# Side-chain replacements in a minibinder against a Curtobacterium thioesterase

Target, a thioesterase from Curtobacterium: MTIDEYPFTRSYPTRWNDNDMFGHVNNTIYYSAMDNAATYWFREVAGLDPFTSDWIAVLVSSSCHFVESAVWPDVIEVGMRSKRVGTTSLAWEFGLFRQADGALLATGEFVHVVIDREGARRPTAVPAELRELVTSMMTVPA

Starting binder: GSNEMRHNNFYNLALLLFEGIAKDNPDGKLTKAQLEEVVEWLIAILKDIGDENYERRIATMLAMADAVGEDGITYEAYAAFFASQ

All structures and outcomes here are computed predictions, untested by experiment.

## 1. Arg6Lys and Asn9Tyr

Arg6, on the binder's strand, rests against target Ser63. Asn9, in the following loop, touches target Leu59 and Val60, pairing backbones with the latter. Predicted binding is essentially unchanged, so the starting design remains the current lead. Lys6 keeps its contact and Tyr9 adds target Ser61, while binder Met5 loses target Phe66. Small gains and losses may cancel.

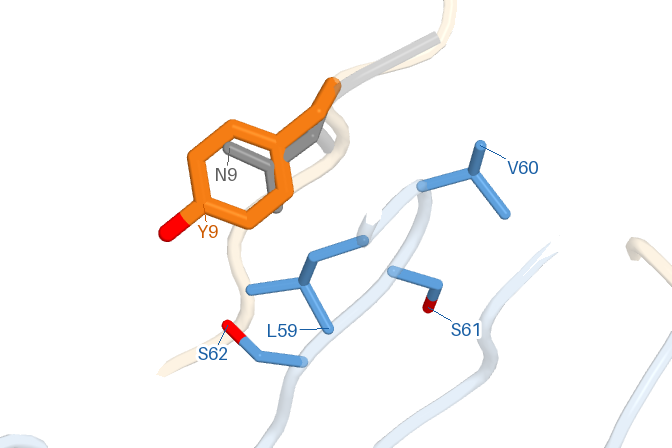
Asn9Tyr beside target Leu59 to Ser62, with the old side chain gray, the new one orange and target residues blue. Dashes in these pictures mark polar contacts in a single prediction; the description keeps to bonds found in a majority of the models.

## 2. Met5Glu and Glu37Ser

Strand residue Met5 lies against target Tyr31 and Phe66; Glu37, in the binder's second helix, has no lasting target contact. The calculation has no clear preference, and the current lead stays. Glu5 loses the packing but keeps backbone hydrogen bonds to target Tyr31 and Cys64, suggesting that the backbone matters most here.

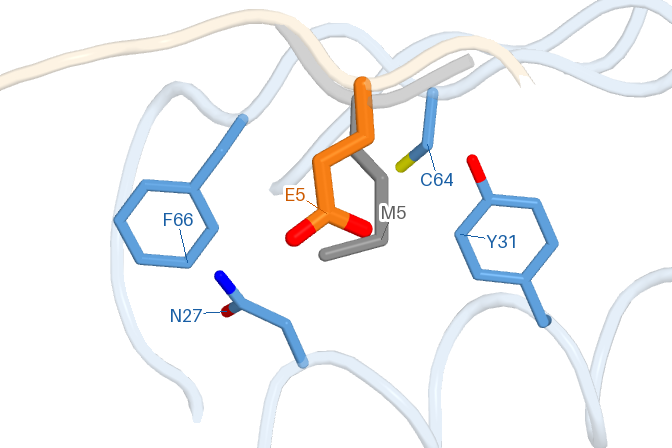
Met5Glu near target Tyr31, Cys64 and Phe66.

## 3. Arg6Gln and Ile49Glu

Arg6 contacts target Ser63. Ile49, in the second helix, touches target Val111 and bonds through its backbone to Arg84. This variant is predicted to bind far worse and cannot be reliably placed on the target. A charge against nonpolar valine is a plausible cause, though either replacement could contribute.

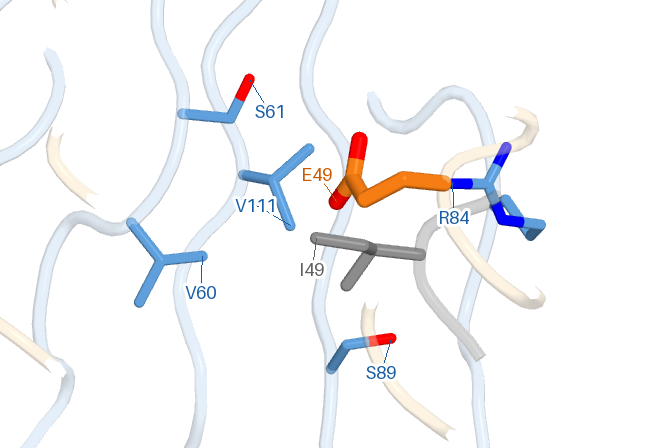
Ile49Glu with target Val60, Arg84 and Val111.

## 4. Trp41Lys

Trp41, in the second helix, lies against target Arg122 and Pro123. Lysine is disfavored by the calculation, which finds no dependable binding arrangement. Removing the ring while putting a positive charge near arginine may be responsible.

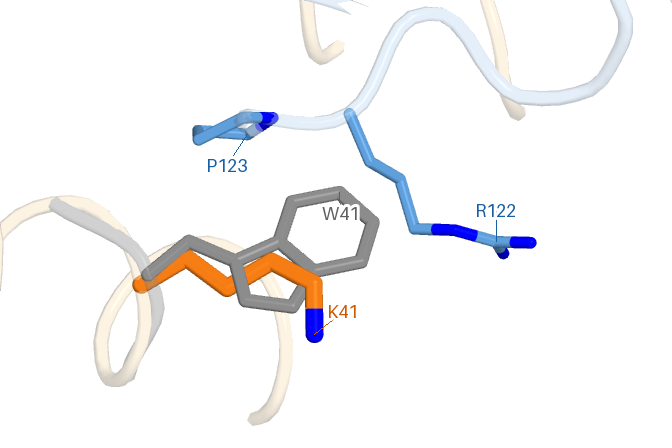
Trp41Lys beside target Arg122 and Pro123.

## 5. Asn8Asp and Asn9Tyr

Asn8, ending the binder's strand, only grazes target Val60, while Asn9 contacts Leu59 and Val60. The modelled interaction gets much stronger, and this variant becomes the current lead.

Tyr9 keeps the backbone pairing, reaches target Ser61 and hydrogen-bonds to Ser62; Asp8 remains peripheral. A ring with a polar tip seems suited to this mixed nonpolar and serine surface. Yet variant 1 also has Tyr9, without that hydrogen bond or any gain, so the credit belongs to the pair.

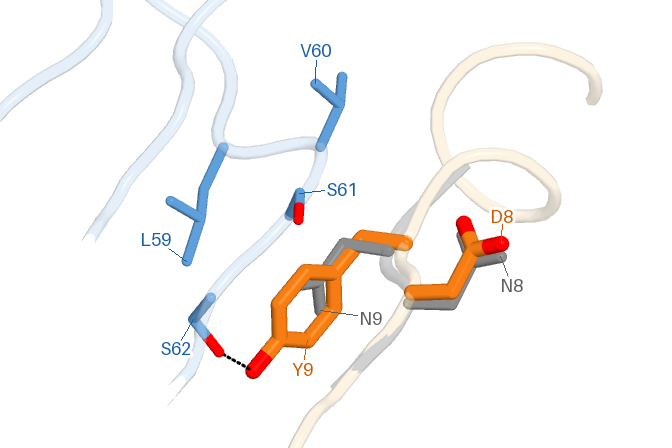
Asn8Asp and Asn9Tyr along target Leu59 to Ser62.

## 6. Gly20Glu

Gly20, in the first helix, skims the target loop from Gly119 to Arg121. The calculation strongly disfavors glutamate. Although Glu20 forms a salt bridge with target Arg121, binder Lys23 loses its bond to the Gly119 backbone. A side chain here may crowd the loop.

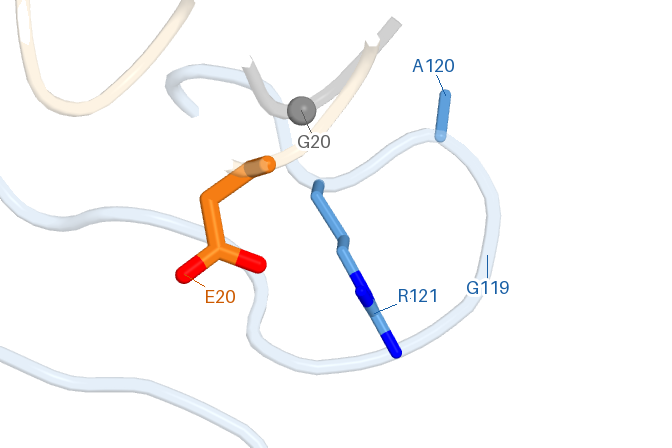
Gly20Glu facing target Gly119, Ala120 and Arg121.

## 7. Tyr9Trp and Leu13Lys

Tyr9 runs along target Leu59 to Ser62, and Leu13, in the first helix, sits against target Val60. Predicted binding is far worse, with no trustworthy placement of the binder. Burying lysine's charge against valine is a likely cost, but the two replacements are not separated here.

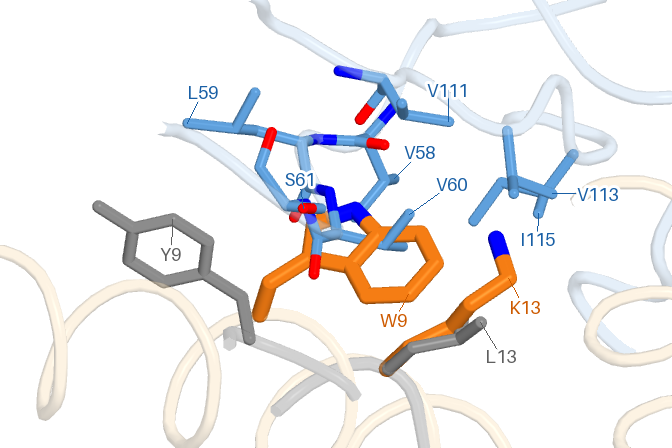
Tyr9Trp and Leu13Lys, overlaid on the earlier design's pose, near target Val58 to Ser61, Val111, Val113 and Ile115.

## 8. Leu13Trp

Here only Leu13, the neighbor of target Val60, changes. The modelled interaction gets much weaker. Trp13 meets target Ile115 and Pro123 instead, while binder Lys23 and Asp48 lose bonds to the backbones of target Gly119 and Thr87, respectively. The bulky ring probably shifts both helices.

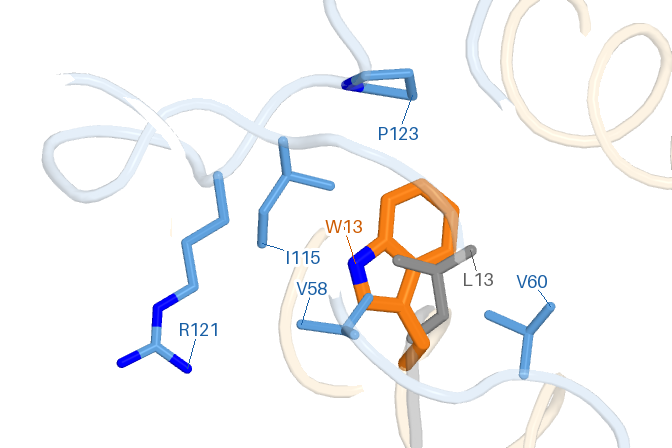
Leu13Trp among target Val60, Ile115 and Pro123.

## 9. Tyr9His and Ala14Pro

Tyr9 contacts target Leu59 to Ser62, whereas Ala14, in the first helix, has no regular target partner. The pair is heavily disfavored by the calculation. His9 preserves tyrosine's interactions, so the contacts do not explain this. Proline, lacking an amide hydrogen, may disrupt the helix beyond its first turn.

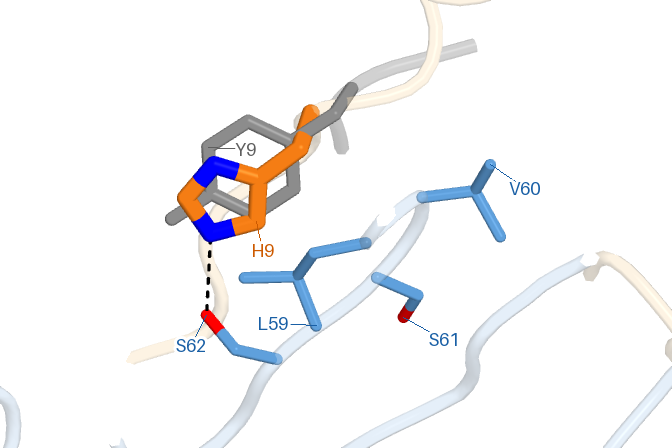
Tyr9His against target Leu59 to Ser62.

## 10. Leu17Gln

Leu17, in the first helix, touches target Pro123. With glutamine the design is predicted to bind better and becomes the current lead.

Gln17 lies against target Arg121 and hydrogen-bonds to its backbone. Binder Leu13, Leu16 and Ile21 gain contacts with target Ile115, Arg121 and Ala120, respectively, although Lys23 loses its bond to target Gly119. The amide probably helps by satisfying an exposed backbone group, which leucine cannot do.

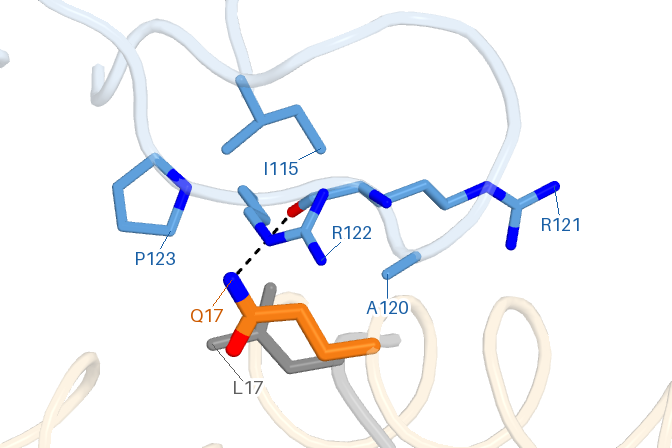
Leu17Gln beside target Ile115 and Ala120 to Pro123.

## 11. Asp8Arg and Ile45Asn

Asp8 brushes target Val60, and Ile45, in the second helix, rests on target Val113 and Pro123. A much weaker modelled interaction results. Arg8 stays peripheral, while Asn45 keeps both contacts and hydrogen-bonds to target Thr88. That bond may not repay burying an amide on a nonpolar patch, and the charge reversal could also hurt.

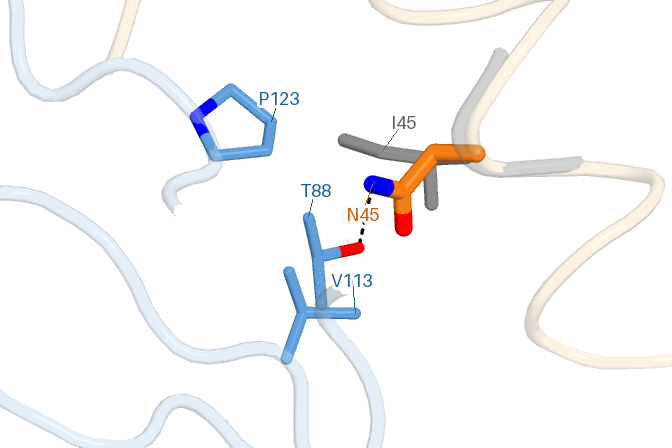
Ile45Asn with target Thr88, Val113 and Pro123.

## 12. Tyr11Pro and Ile45Val

Tyr11, early in the first helix, makes no persistent target contact; Ile45 touches target Val113 and Pro123. The calculation favors this variant, making it the current lead.

Val45 keeps both contacts and Pro11 makes none, while binder Leu13 loses target Ile115. The contacts leave the gain unexplained. Proline often suits a helix's first turn, and valine may fit more comfortably, but neither is tested alone.

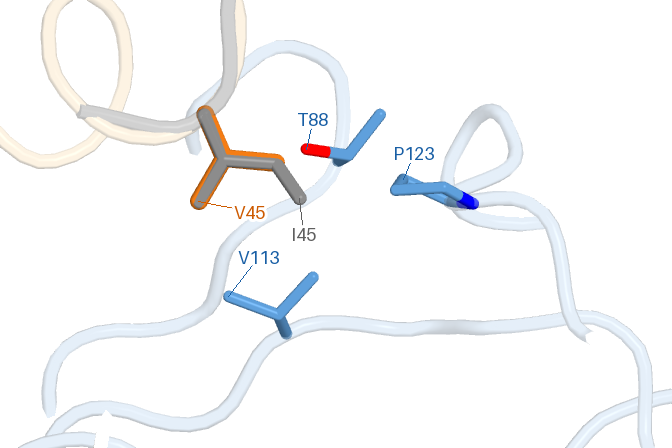
Ile45Val with target Thr88, Val113 and Pro123.

## 13. Asp8Ile and Lys23Ala

Asp8 and the first helix's Lys23 make only glancing contact with target Val60 and Gly119, respectively. This combination is predicted to bind worse. Ile8 hardly engages the target, and Ala23 has no stable contact. These edge positions may act through charge or solvent exposure.

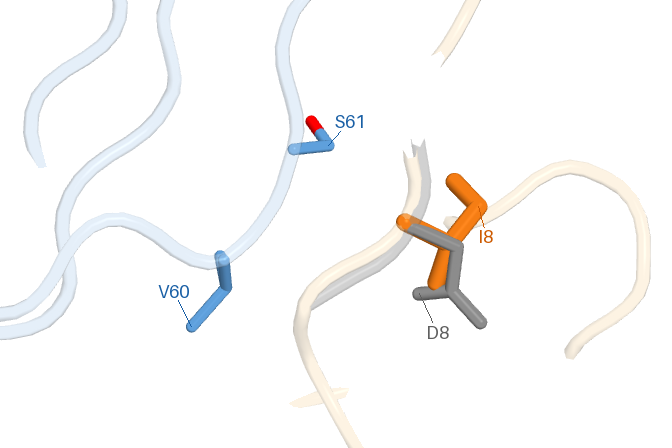
Asp8Ile near target Val60 and Ser61.

## 14. Asp48Gln

Asp48, in the second helix, hydrogen-bonds to the backbone of target Thr87, Thr88 and Ser89, and to the last two side chains. The modelled interaction weakens. Gln48 retains these partners, but the backbones of binder residues 48 and 49 lose their bonds to target Arg84. The shorter, charged aspartate probably seats the helix better.

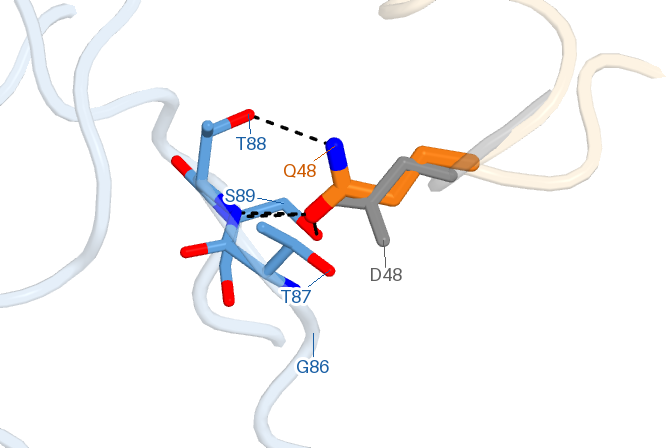
Asp48Gln at target Gly86 to Ser89.

## 15. Glu4Phe and Val45Leu

Strand residue Glu4 hydrogen-bonds to target His65, and Val45 contacts target Val113 and Pro123. The variant is disfavored by the calculation. Phe4 spreads over target Ser63 to His65 without that bond, Leu45 loses Pro123, and binder Leu16 loses its Val58 contact and Arg121 bond. The missing polar group, leucine's different branching, or both could be responsible.

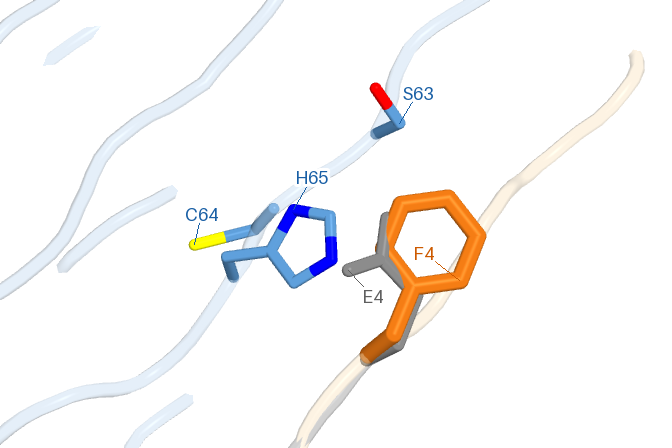
Glu4Phe along target Ser63, Cys64 and His65.

## 16. Tyr9Trp and Trp41Gln

Tyr9 covers target Leu59 to Ser62, and Trp41 touches target Ala120, Arg122 and Pro123. Predicted binding stays about level, so the current lead is kept. Trp9 preserves the hydrogen bonds and Gln41 still reaches Arg122 and Pro123, although binder Gln17 loses its bond to target Arg121. This tolerance suggests that lysine was the main difficulty in variants 4 and 7.

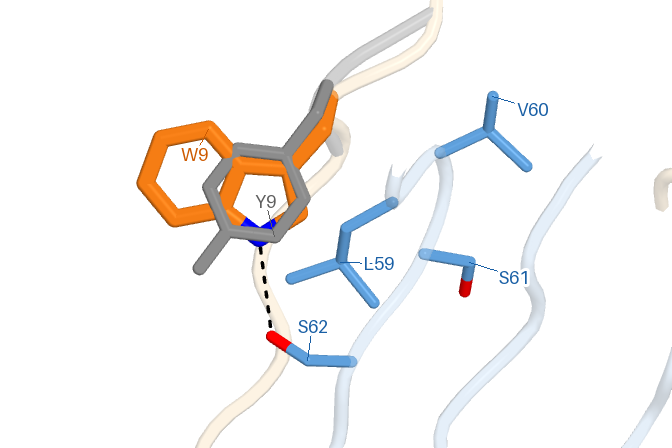
Tyr9Trp against target Leu59 to Ser62.

## What this target wants from a binder

The best design is variant 12, carrying Asn8Asp, Asn9Tyr, Tyr11Pro, Leu17Gln and Ile45Val. It is predicted to bind far better than the start.

Its sequence: GSNEMRHDYFPNLALLQFEGIAKDNPDGKLTKAQLEEVVEWLIAVLKDIGDENYERRIATMLAMADAVGEDGITYEAYAAFFASQ

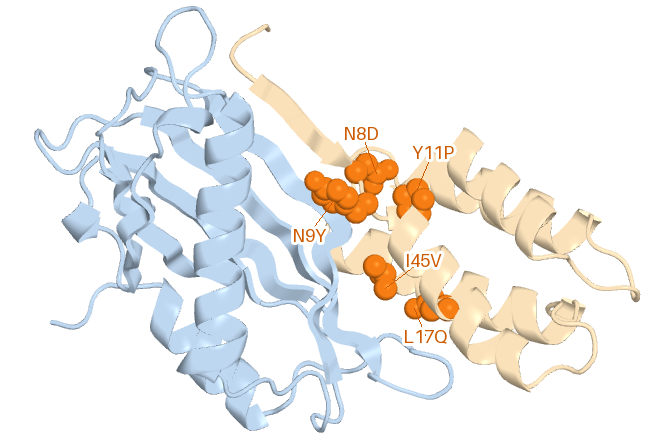
The final complex, with the target pale blue, the binder pale orange and side chains that differ from the start as orange spheres.

The predictions favor a binder strand and flanking residues that pair backbones with target Val60 to Phe66. Along this stretch they prefer Asp8 together with a hydrogen-bonding aromatic residue at position 9.

In the binder's helices, they favor modest nonpolar side chains against the target's valines: Leu13, Leu16, Ile49 and Val45, the last introduced alongside Pro11. The target's loops suit polar partners, with binder Gln17 and Glu19 at Arg121, and binder Asp48 at Thr87 to Ser89. Position 41 appears to accept a neutral side chain that reaches target Arg122 and Pro123.

The calculation disfavors extra bulk at binder positions 13 and 20, lysine at 41 and glutamine at 48. Less certainly, because the evidence comes from paired replacements, it also argues against charge at 13 or 49, asparagine or leucine at 45, and proline at 14.